# Mutations in a nanobody designed against a RelE/StbE family toxin

The target is a type II toxin-antitoxin system mRNA interferase toxin of the RelE/StbE family, from Lactobacillus.

Target sequence: MKQVEVYFSPTYKKELKKLKKKNYPIKLITQCLKAIIAQDNKILKKIKHHSLQGNWKGFNEFHPGRLSSNSNLNYDQWIVIYTFSKNKLILTLVSTGNHEILTKHKPKTLLNNKL

Starting nanobody, numbered sequentially along the chain: EVQLVESGGGVVQPGGSLRLSCAASGFTFEDYSMYWYRQAAGIERELIASILFDGDAIYVDSVKGRFTISRDNSENTMYLQMNSLRAEDTGLYYCARPASSNRGVSFRSNPPYAYWGQGTLVTVSS

Predicted complex (target, then binder):
């Protein structure tokens, strides 16, 4: 795989700042991205990485909280949604939060928030 | 206008430490991921560390465990704490800002960014 550059949607940046204020372990996202880019199937399975369907076709989801070493914190609802460009050179983080974001947002709206 | 000014370089023996600063002005610093690059004589600039807008840090393998990137958004300043310095760390150190606040980190070598400082020289010599 060629070099990948990570972009953030404006929605993602706003949501991530909110999670940081709530003391979510947001550093786990970078660990997940390294595994996604390296295609490390062991870690991808652990974070429940998968392609989305229906209105979200072309987007992917993973659970960063499943890499947490702190067993006292339950982040099972915490997801990150991303998409790759067609040539796989750009990875765009489009939204993060709980699974409500799948019903609350529309994929076109997230991409139309100008990268 | 965007300005990036590096400082803190100097001459140090192997095993020593230095702390570099990058003072930023002319843009909303907290919205941007920021980078440190270095350039040894006769070699292309290389990315060594990134700090994302959210404060998360990414390092190349050659500096992991020895260097720490950090930022202070209230002071519009990024730092590079360099410990256990080696002769191969000698070079001109640049801070850089990407072209837009929506651009993040490269997990490999990256093309040049839009804005650079003038550099600060680090010399590690026995």
């Amino acid at each position: 795989m060629k070099q990948v550059e990570v972009y953030f949607s404006p929605t993602y940046k706003k949501e991530l700042k909110k999670l940081k204020k709530k003391n979510y372990p947001i550093k786990l996202i970078t660990q997940c991205l390294k595994a996604i880019i390296a295609q490390d199937n062991k870690i991808l399975k652990k974070i429940k990485h998968h392609s989305l369907q229906g209105n979200w076709k072309g987007f992917n989801e993973f659970h960063p909280g499943r890499l947490s070493s702190n067993s006292n914190l339950n982040y099972d609802q915490w997801i990150v949604i991303y998409t790759f460009s067609k040539n796989k050179l750009i990875l765009t983080l489009v939204s993060t939060g709980n699974h409500e974001i799948l019903t609350k947002h529309k994929p076109k709206t997230l991409l139309n928030n100008k990268l | 206008e965007v300005q990036l000014v590096e400082s803190g370089g100097g001459v140090v023996q192997p095993g020593g430490s230095l702390r570099l600063s990058c003072a930023a002005s002319g843009f909303t610093f907290e919205d941007y991921s920021m980078y440190w690059y270095r350039q040894a004589a006769g070699i292309e600039r290389e990315l060594i560390a990134s700090i994302l807008f959210d404060g998360d840090a990414i390092y190349v393998d050659s500096v992991k465990g020895r260097f720490t990137i950090s930022r202070d958004n209230s002071e519009n300043t990024m730092y590079l704490q360099m410990n256990s310095l080696r002769a191969e760390d000698t070079g001109l150190y640049y801070c850089a800002r990407p072209a837009s606040s929506n651009r993040g980190v490269s997990f490999r070598s990256n093309p040049p960014y839009a804005y650079w400082g003038q550099g600060t020289l680090v010399t590690v010599s026995s």

All structures and binding effects described here are computational predictions rather than measurements.

## S106T

S106T is expected to leave the strength of the complex essentially unchanged. Ser106, in the nanobody's CDR3, only grazes target Val4, and threonine, with its extra methyl group, only grazes target Glu5. Neighbouring binder Phe107 loses its backbone hydrogen bond with target Val4. The starting nanobody remains the parent sequence.

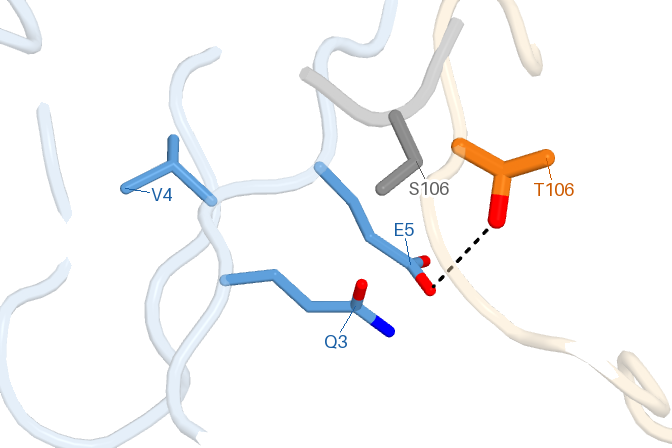
S106T beside target Gln3, Val4 and Glu5, with the old side chain in gray, the new one in orange and target residues in blue. Only one of the repeated predictions is pictured each time, with dashes for its possible hydrogen bonds; the text follows the consensus of the predictions, so the two can differ.

## N102I and S109Y

When N102I and S109Y are introduced into CDR3, predicted binding is greatly weakened. Binder Asn102 pairs its backbone with target Phe8, hydrogen-bonds to the backbone of target Lys114 and rests against target Leu115, whereas binder Ser109 has no lasting contact. The mutant cannot be placed reliably on the target. Loss of the polar asparagine is a plausible cause, but the bulky tyrosine could also be responsible. Neither mutation is kept.

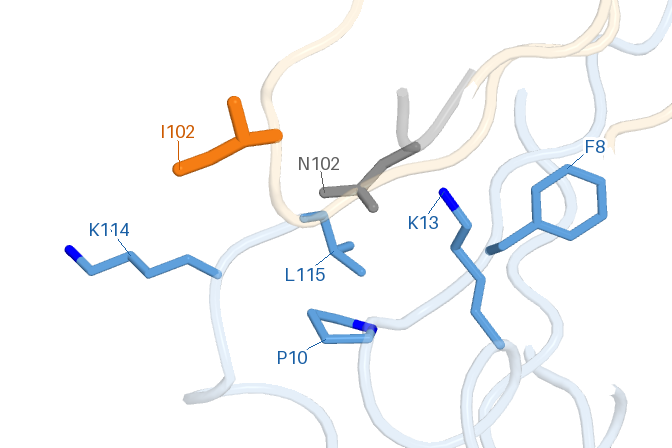
N102I, with the mutant superimposed on the parent's pose, near target Phe8, Pro10, Lys13, Lys114 and Leu115.

## N110G

The N110G mutant, set against the parent sequence, is predicted to bind about equally well. Removing this CDR3 side chain ends a marginal contact with target Glu5. Binder Ser106 gains a hydrogen bond to that glutamate while binder Asn102 loses its bond to the backbone of target Lys114, changes that may offset each other. The parent sequence is retained.

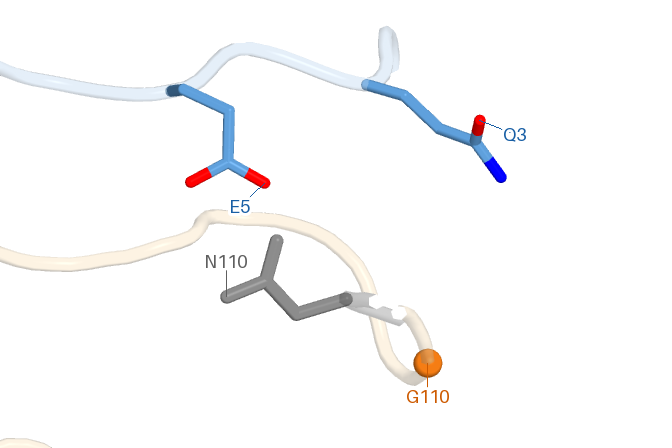
N110G with target Gln3 and Glu5.

## V105F and R108N

Together, V105F and R108N are expected to strengthen the complex. In CDR3, Phe105 preserves the valine's backbone hydrogen bond with target Val6 and adds packing against the same residue. Binder Arg108 bonds to the backbone of target Met1 and lies against target Gln3, but its replacement makes no persistent contact. Binder Ile58 also loses its packing on target Thr30.

Burial of a larger nonpolar side chain may outweigh these losses, although neither mutation is tested alone. Both enter the parent sequence.

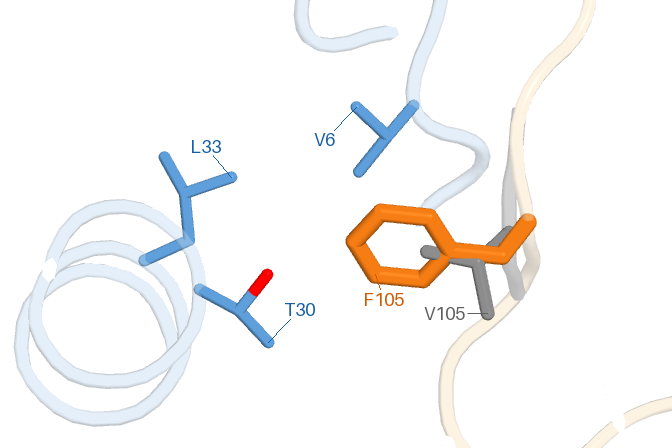
V105F with target Val6, Thr30 and Leu33.

## L52S

With L52S in the parent sequence, modelled binding is essentially unchanged. In this background, CDR2 Leu52 only brushes target Phe8 and Thr30. Serine keeps a faint contact with the former, and binder Phe105 gains packing on the latter. A hydrophobic side chain therefore seems dispensable at position 52, but the mutation is not adopted.

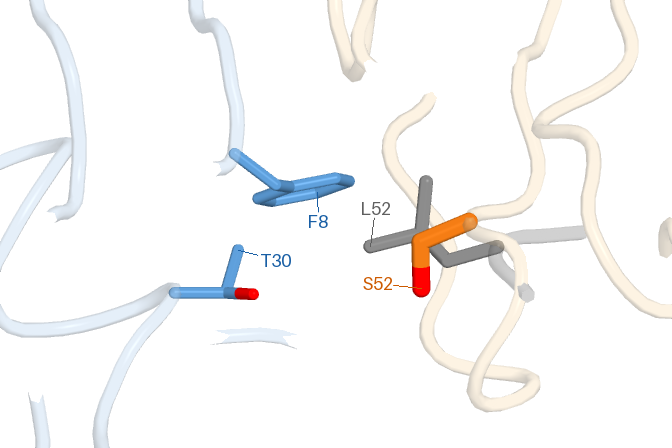
L52S with target Phe8 and Thr30.

## N110G in the V105F/R108N background

Compared with the current parent sequence, the N110G mutant is a stronger predicted binder. Neither asparagine nor glycine holds a contact with the target here, and the gains arise elsewhere. Binder Ile58 packs against target Thr30, binder Asn102 meets target Leu115, and binder Ser106 hydrogen-bonds to the backbone of target Val4.

Glycine permits a wider range of backbone angles and may let CDR3 settle more favorably. Because it is neutral in the starting nanobody, any such benefit appears to depend on the surrounding sequence. N110G is carried forward.

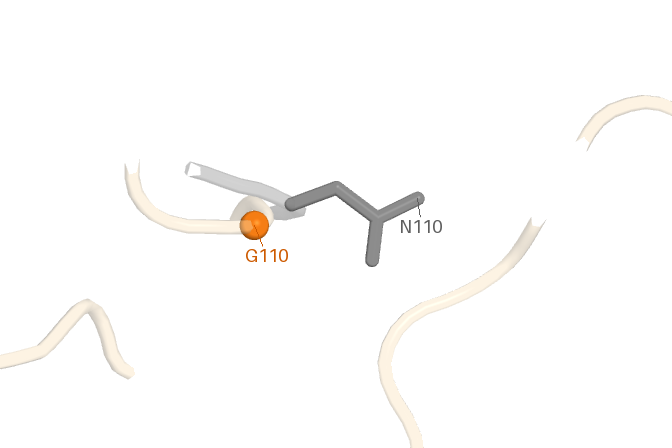
N110G, with no target residue near enough to be drawn.

## D54Y

D54Y is expected to weaken the complex. Like the aspartate it replaces in CDR2, tyrosine lies against target Leu16 and Ile26 and hydrogen-bonds through its backbone to target Lys20. Elsewhere, binder Leu52 and Phe107 lose their packing on target Phe8 and Leu33, respectively, and binder Ser106 loses its bond to target Val4. The ring finds no new partner, and its bulk may shift the rest of the nanobody. It is not kept.

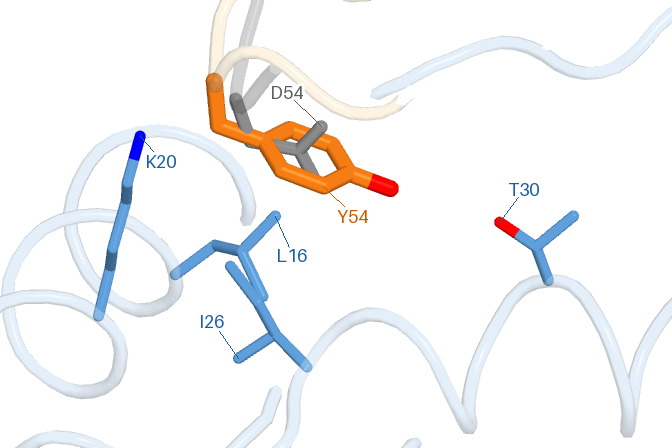
D54Y among target Leu16, Lys20, Ile26 and Thr30.

## S106K

Introducing S106K into the parent sequence weakens predicted binding. The serine's hydrogen bond to the backbone of target Val4 gives way to packing against target Glu5, with no salt bridge despite the opposite charges. Binder Phe107 gains a backbone bond with target Val4 but loses its packing on target Thr30 and Leu33, and binder Asn102 parts from target Pro10. Accommodating the long lysine may cost CDR3 more packing than it provides. Ser106 stays in the parent sequence.

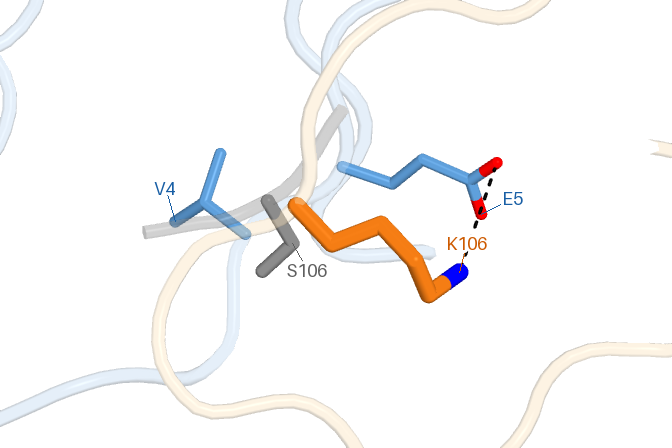
S106K with target Val4 and Glu5.

## R103W and G104F

The R103W/G104F mutant is predicted to be a far weaker binder than the parent sequence. Arg103 in CDR3 forms a salt bridge with target Glu5 and both hydrogen-bonds to and packs against target Tyr7. Tryptophan retains only the packing. Binder Phe104 keeps the glycine's backbone bond with target Val6 and adds contacts with target Val6, Phe8 and Leu93.

However, CDR2 residues Leu52, Phe53 and Ile58 lose their packing on target Phe8, Lys17 and Thr30, respectively. A ring in place of glycine may wedge CDR2 away, though its effect cannot be separated from the loss of the arginine. Both mutations are discarded.

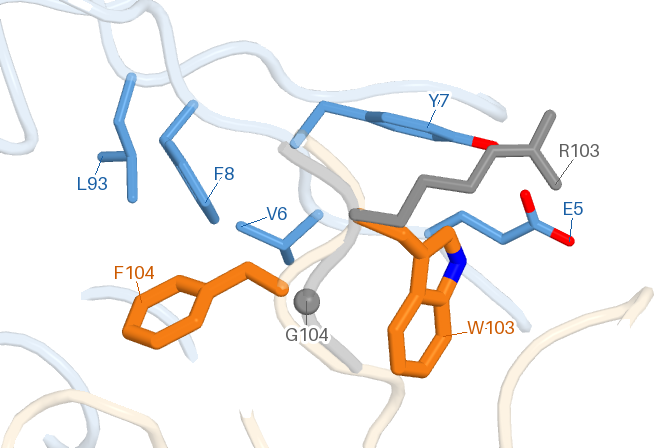
R103W and G104F with target Glu5, Val6, Tyr7, Phe8 and Leu93.

## F53H and F105Y

F53H combined with F105Y is expected to weaken the complex severely. In the parent sequence, CDR2 Phe53 sits against target Phe8, Lys13, Leu16 and Lys17, while CDR3 Phe105 packs on and pairs its backbone with target Val6. No dependable binding geometry emerges for the mutant, so its contacts cannot explain the result. Both mutations put polar groups where a nonpolar ring meets the target, and either could be costly to bury. The two phenylalanines are retained.

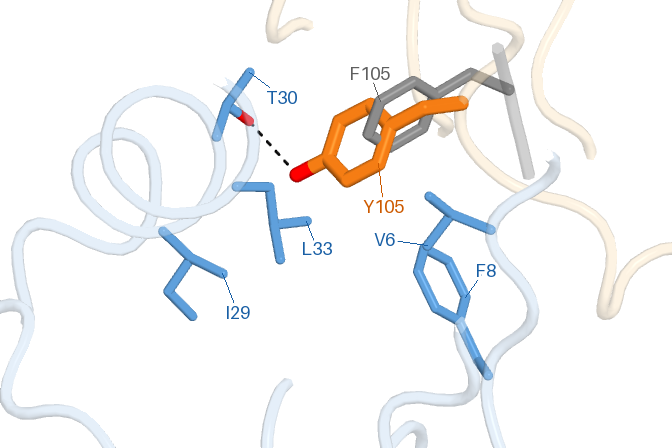
F105Y with target Val6, Phe8, Ile29, Thr30 and Leu33.

## D31E and S33A

When D31E and S33A are introduced into CDR1, computed binding is much weaker. Binder Glu31 preserves the aspartate's backbone hydrogen bond to target Lys13 and salt bridge with target Lys17, and adds a salt bridge with Lys13. Binder Ala33 loses the serine's slight contact with target Phe8.

In CDR3, Asn102 and Phe107 lose packing on target Pro10 and Thr30, respectively, and Ser106 switches its hydrogen bond from target Val4 to Glu5. These changes do not readily explain so large a decline. Neither mutation is carried forward.

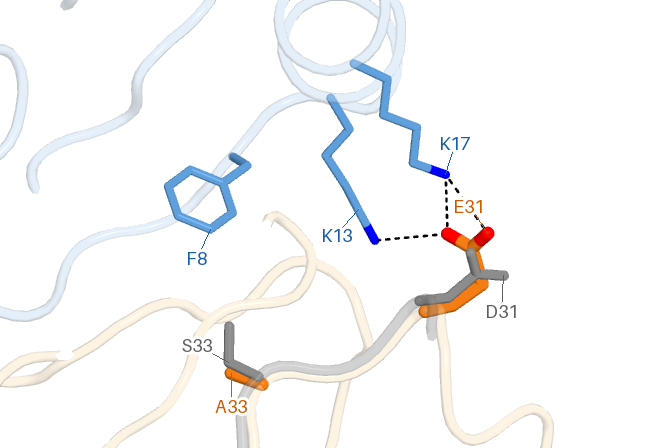
D31E and S33A with target Phe8, Lys13 and Lys17.

## D54W

Relative to the parent sequence, the D54W mutant is a weaker predicted binder. Tryptophan maintains the aspartate's contacts with target Leu16, Lys20 and Ile26 and also reaches target Phe8. Binder Leu52 loses its own packing on that phenylalanine, and binder Phe53 no longer rests on target Lys17. As with tyrosine, a large ring here seems to displace other contacts. The parent sequence is unchanged.

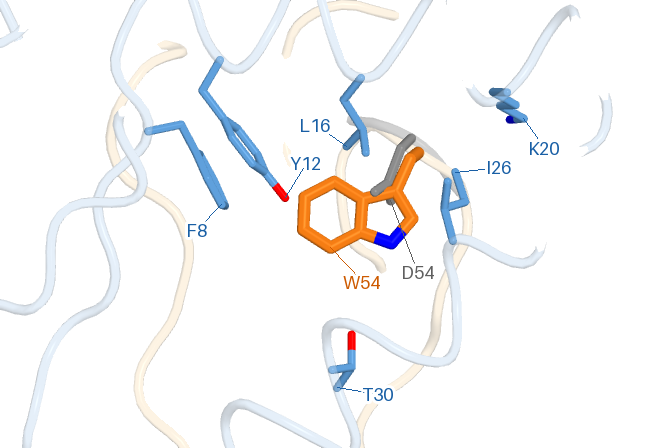
D54W among target Phe8, Tyr12, Leu16, Lys20, Ile26 and Thr30.

## R103N and G104R

R103N with G104R is expected to weaken the complex greatly. Binder Asn103 only skims target Val6 and Tyr7, giving up the arginine's salt bridge, hydrogen bond and packing. Binder Arg104 loses the backbone bond with target Val6. Contacts from binder Leu52 to target Phe8 and from binder Ser106 to target Val4 also disappear.

Both mutants that replace binder Gly104 fare poorly, suggesting little room for a large side chain, although each also alters position 103. This pair is not kept.

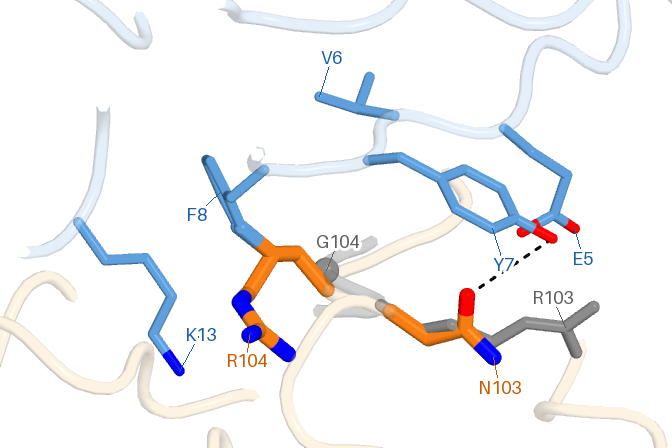
R103N and G104R with target Glu5, Val6, Tyr7, Phe8 and Lys13.

## S106T in the V105F/R108N/N110G background

When S106T is introduced into the current parent sequence, predicted binding improves. Threonine exchanges the serine's hydrogen bond to the backbone of target Val4 for packing against target Glu5, and binder Asn108 loses a bond to the backbone of target Lys2.

Lysine at position 106 also packs on that glutamate, so this contact alone is not the explanation. The compact threonine may fit without disturbing nearby packing. Its neutral result in the starting nanobody suggests a dependence on the intervening CDR3 mutations. S106T joins the parent sequence.

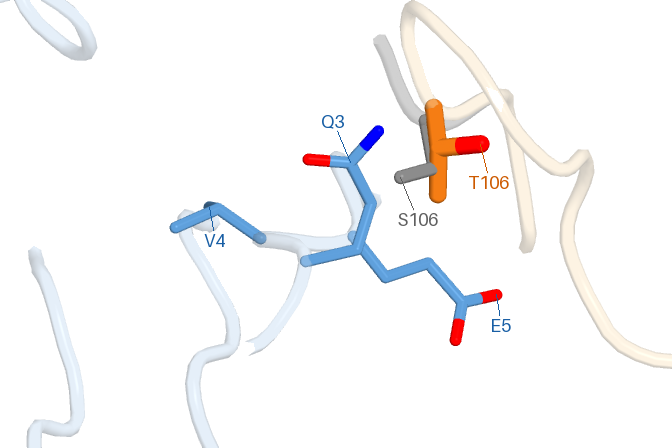
S106T with target Gln3, Val4 and Glu5.

## D54S and R103F

The D54S/R103F mutant, set against the parent sequence, is predicted to bind more strongly. Binder Ser54 keeps the backbone bond to target Lys20 but gives up packing on target Leu16 and Ile26. Binder Phe103 lies against target Glu5 and Tyr7, without the arginine's salt bridge or hydrogen bond. Binder Phe105 gains packing on target Leu33, while both it and binder Leu52 lose packing on target Phe8.

Aromatic packing may compensate for the arginine's polar contacts, but the gain cannot be assigned to either mutation alone. Both are kept.

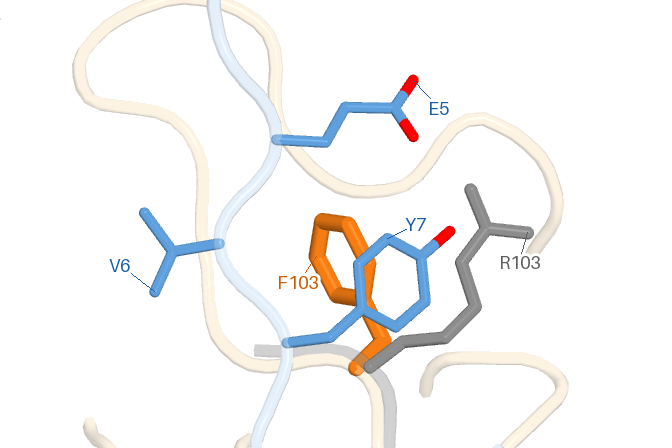
R103F with target Glu5, Val6 and Tyr7.

## Final sequence and target preferences

The best design carries D54S, R103F, V105F, S106T, R108N and N110G. It is predicted to bind far better than the starting nanobody, with a confidently modelled interface.

Final sequence: EVQLVESGGGVVQPGGSLRLSCAASGFTFEDYSMYWYRQAAGIERELIASILFSGDAIYVDSVKGRFTISRDNSENTMYLQMNSLRAEDTGLYYCARPASSNFGFTFNSGPPYAYWGQGTLVTVSS

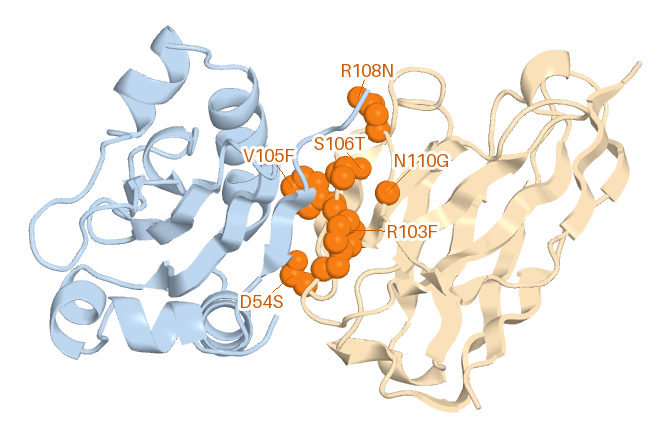
The whole final complex, with the target in pale blue, the nanobody in pale orange and side chains that differ from the start as orange spheres.

The predictions favor a CDR3 that pairs its backbone with the target strand, through binder positions 102, 104 and 105 to target Phe8 and Val6. Around this pairing they favor asparagine at 102, glycine at 104 and phenylalanines at 103, 105 and 107. The first ring covers target Glu5 and Tyr7, the second target Val6 and Leu33, and the third the target helix from Thr30 to Ile37. Threonine at 106 and glycine at 110 are favored only after other CDR3 mutations, so a neutral mutation can merit retesting.

Outside CDR3, the favored design keeps Phe53 against target Phe8 and the adjacent helix, Asp31 paired with target Lys17, Asp56 and Ile58 on target Thr30, and a small residue at 54. The predictions disfavor large rings at binder position 54 and lysine at 106. With less certainty, since the evidence comes from paired mutations, they also disfavor bulk at 104, polar rings at 53 and 105, and the N102I/S109Y and D31E/S33A combinations. Overall, they favor side chains that fit without loosening the rest of the interface.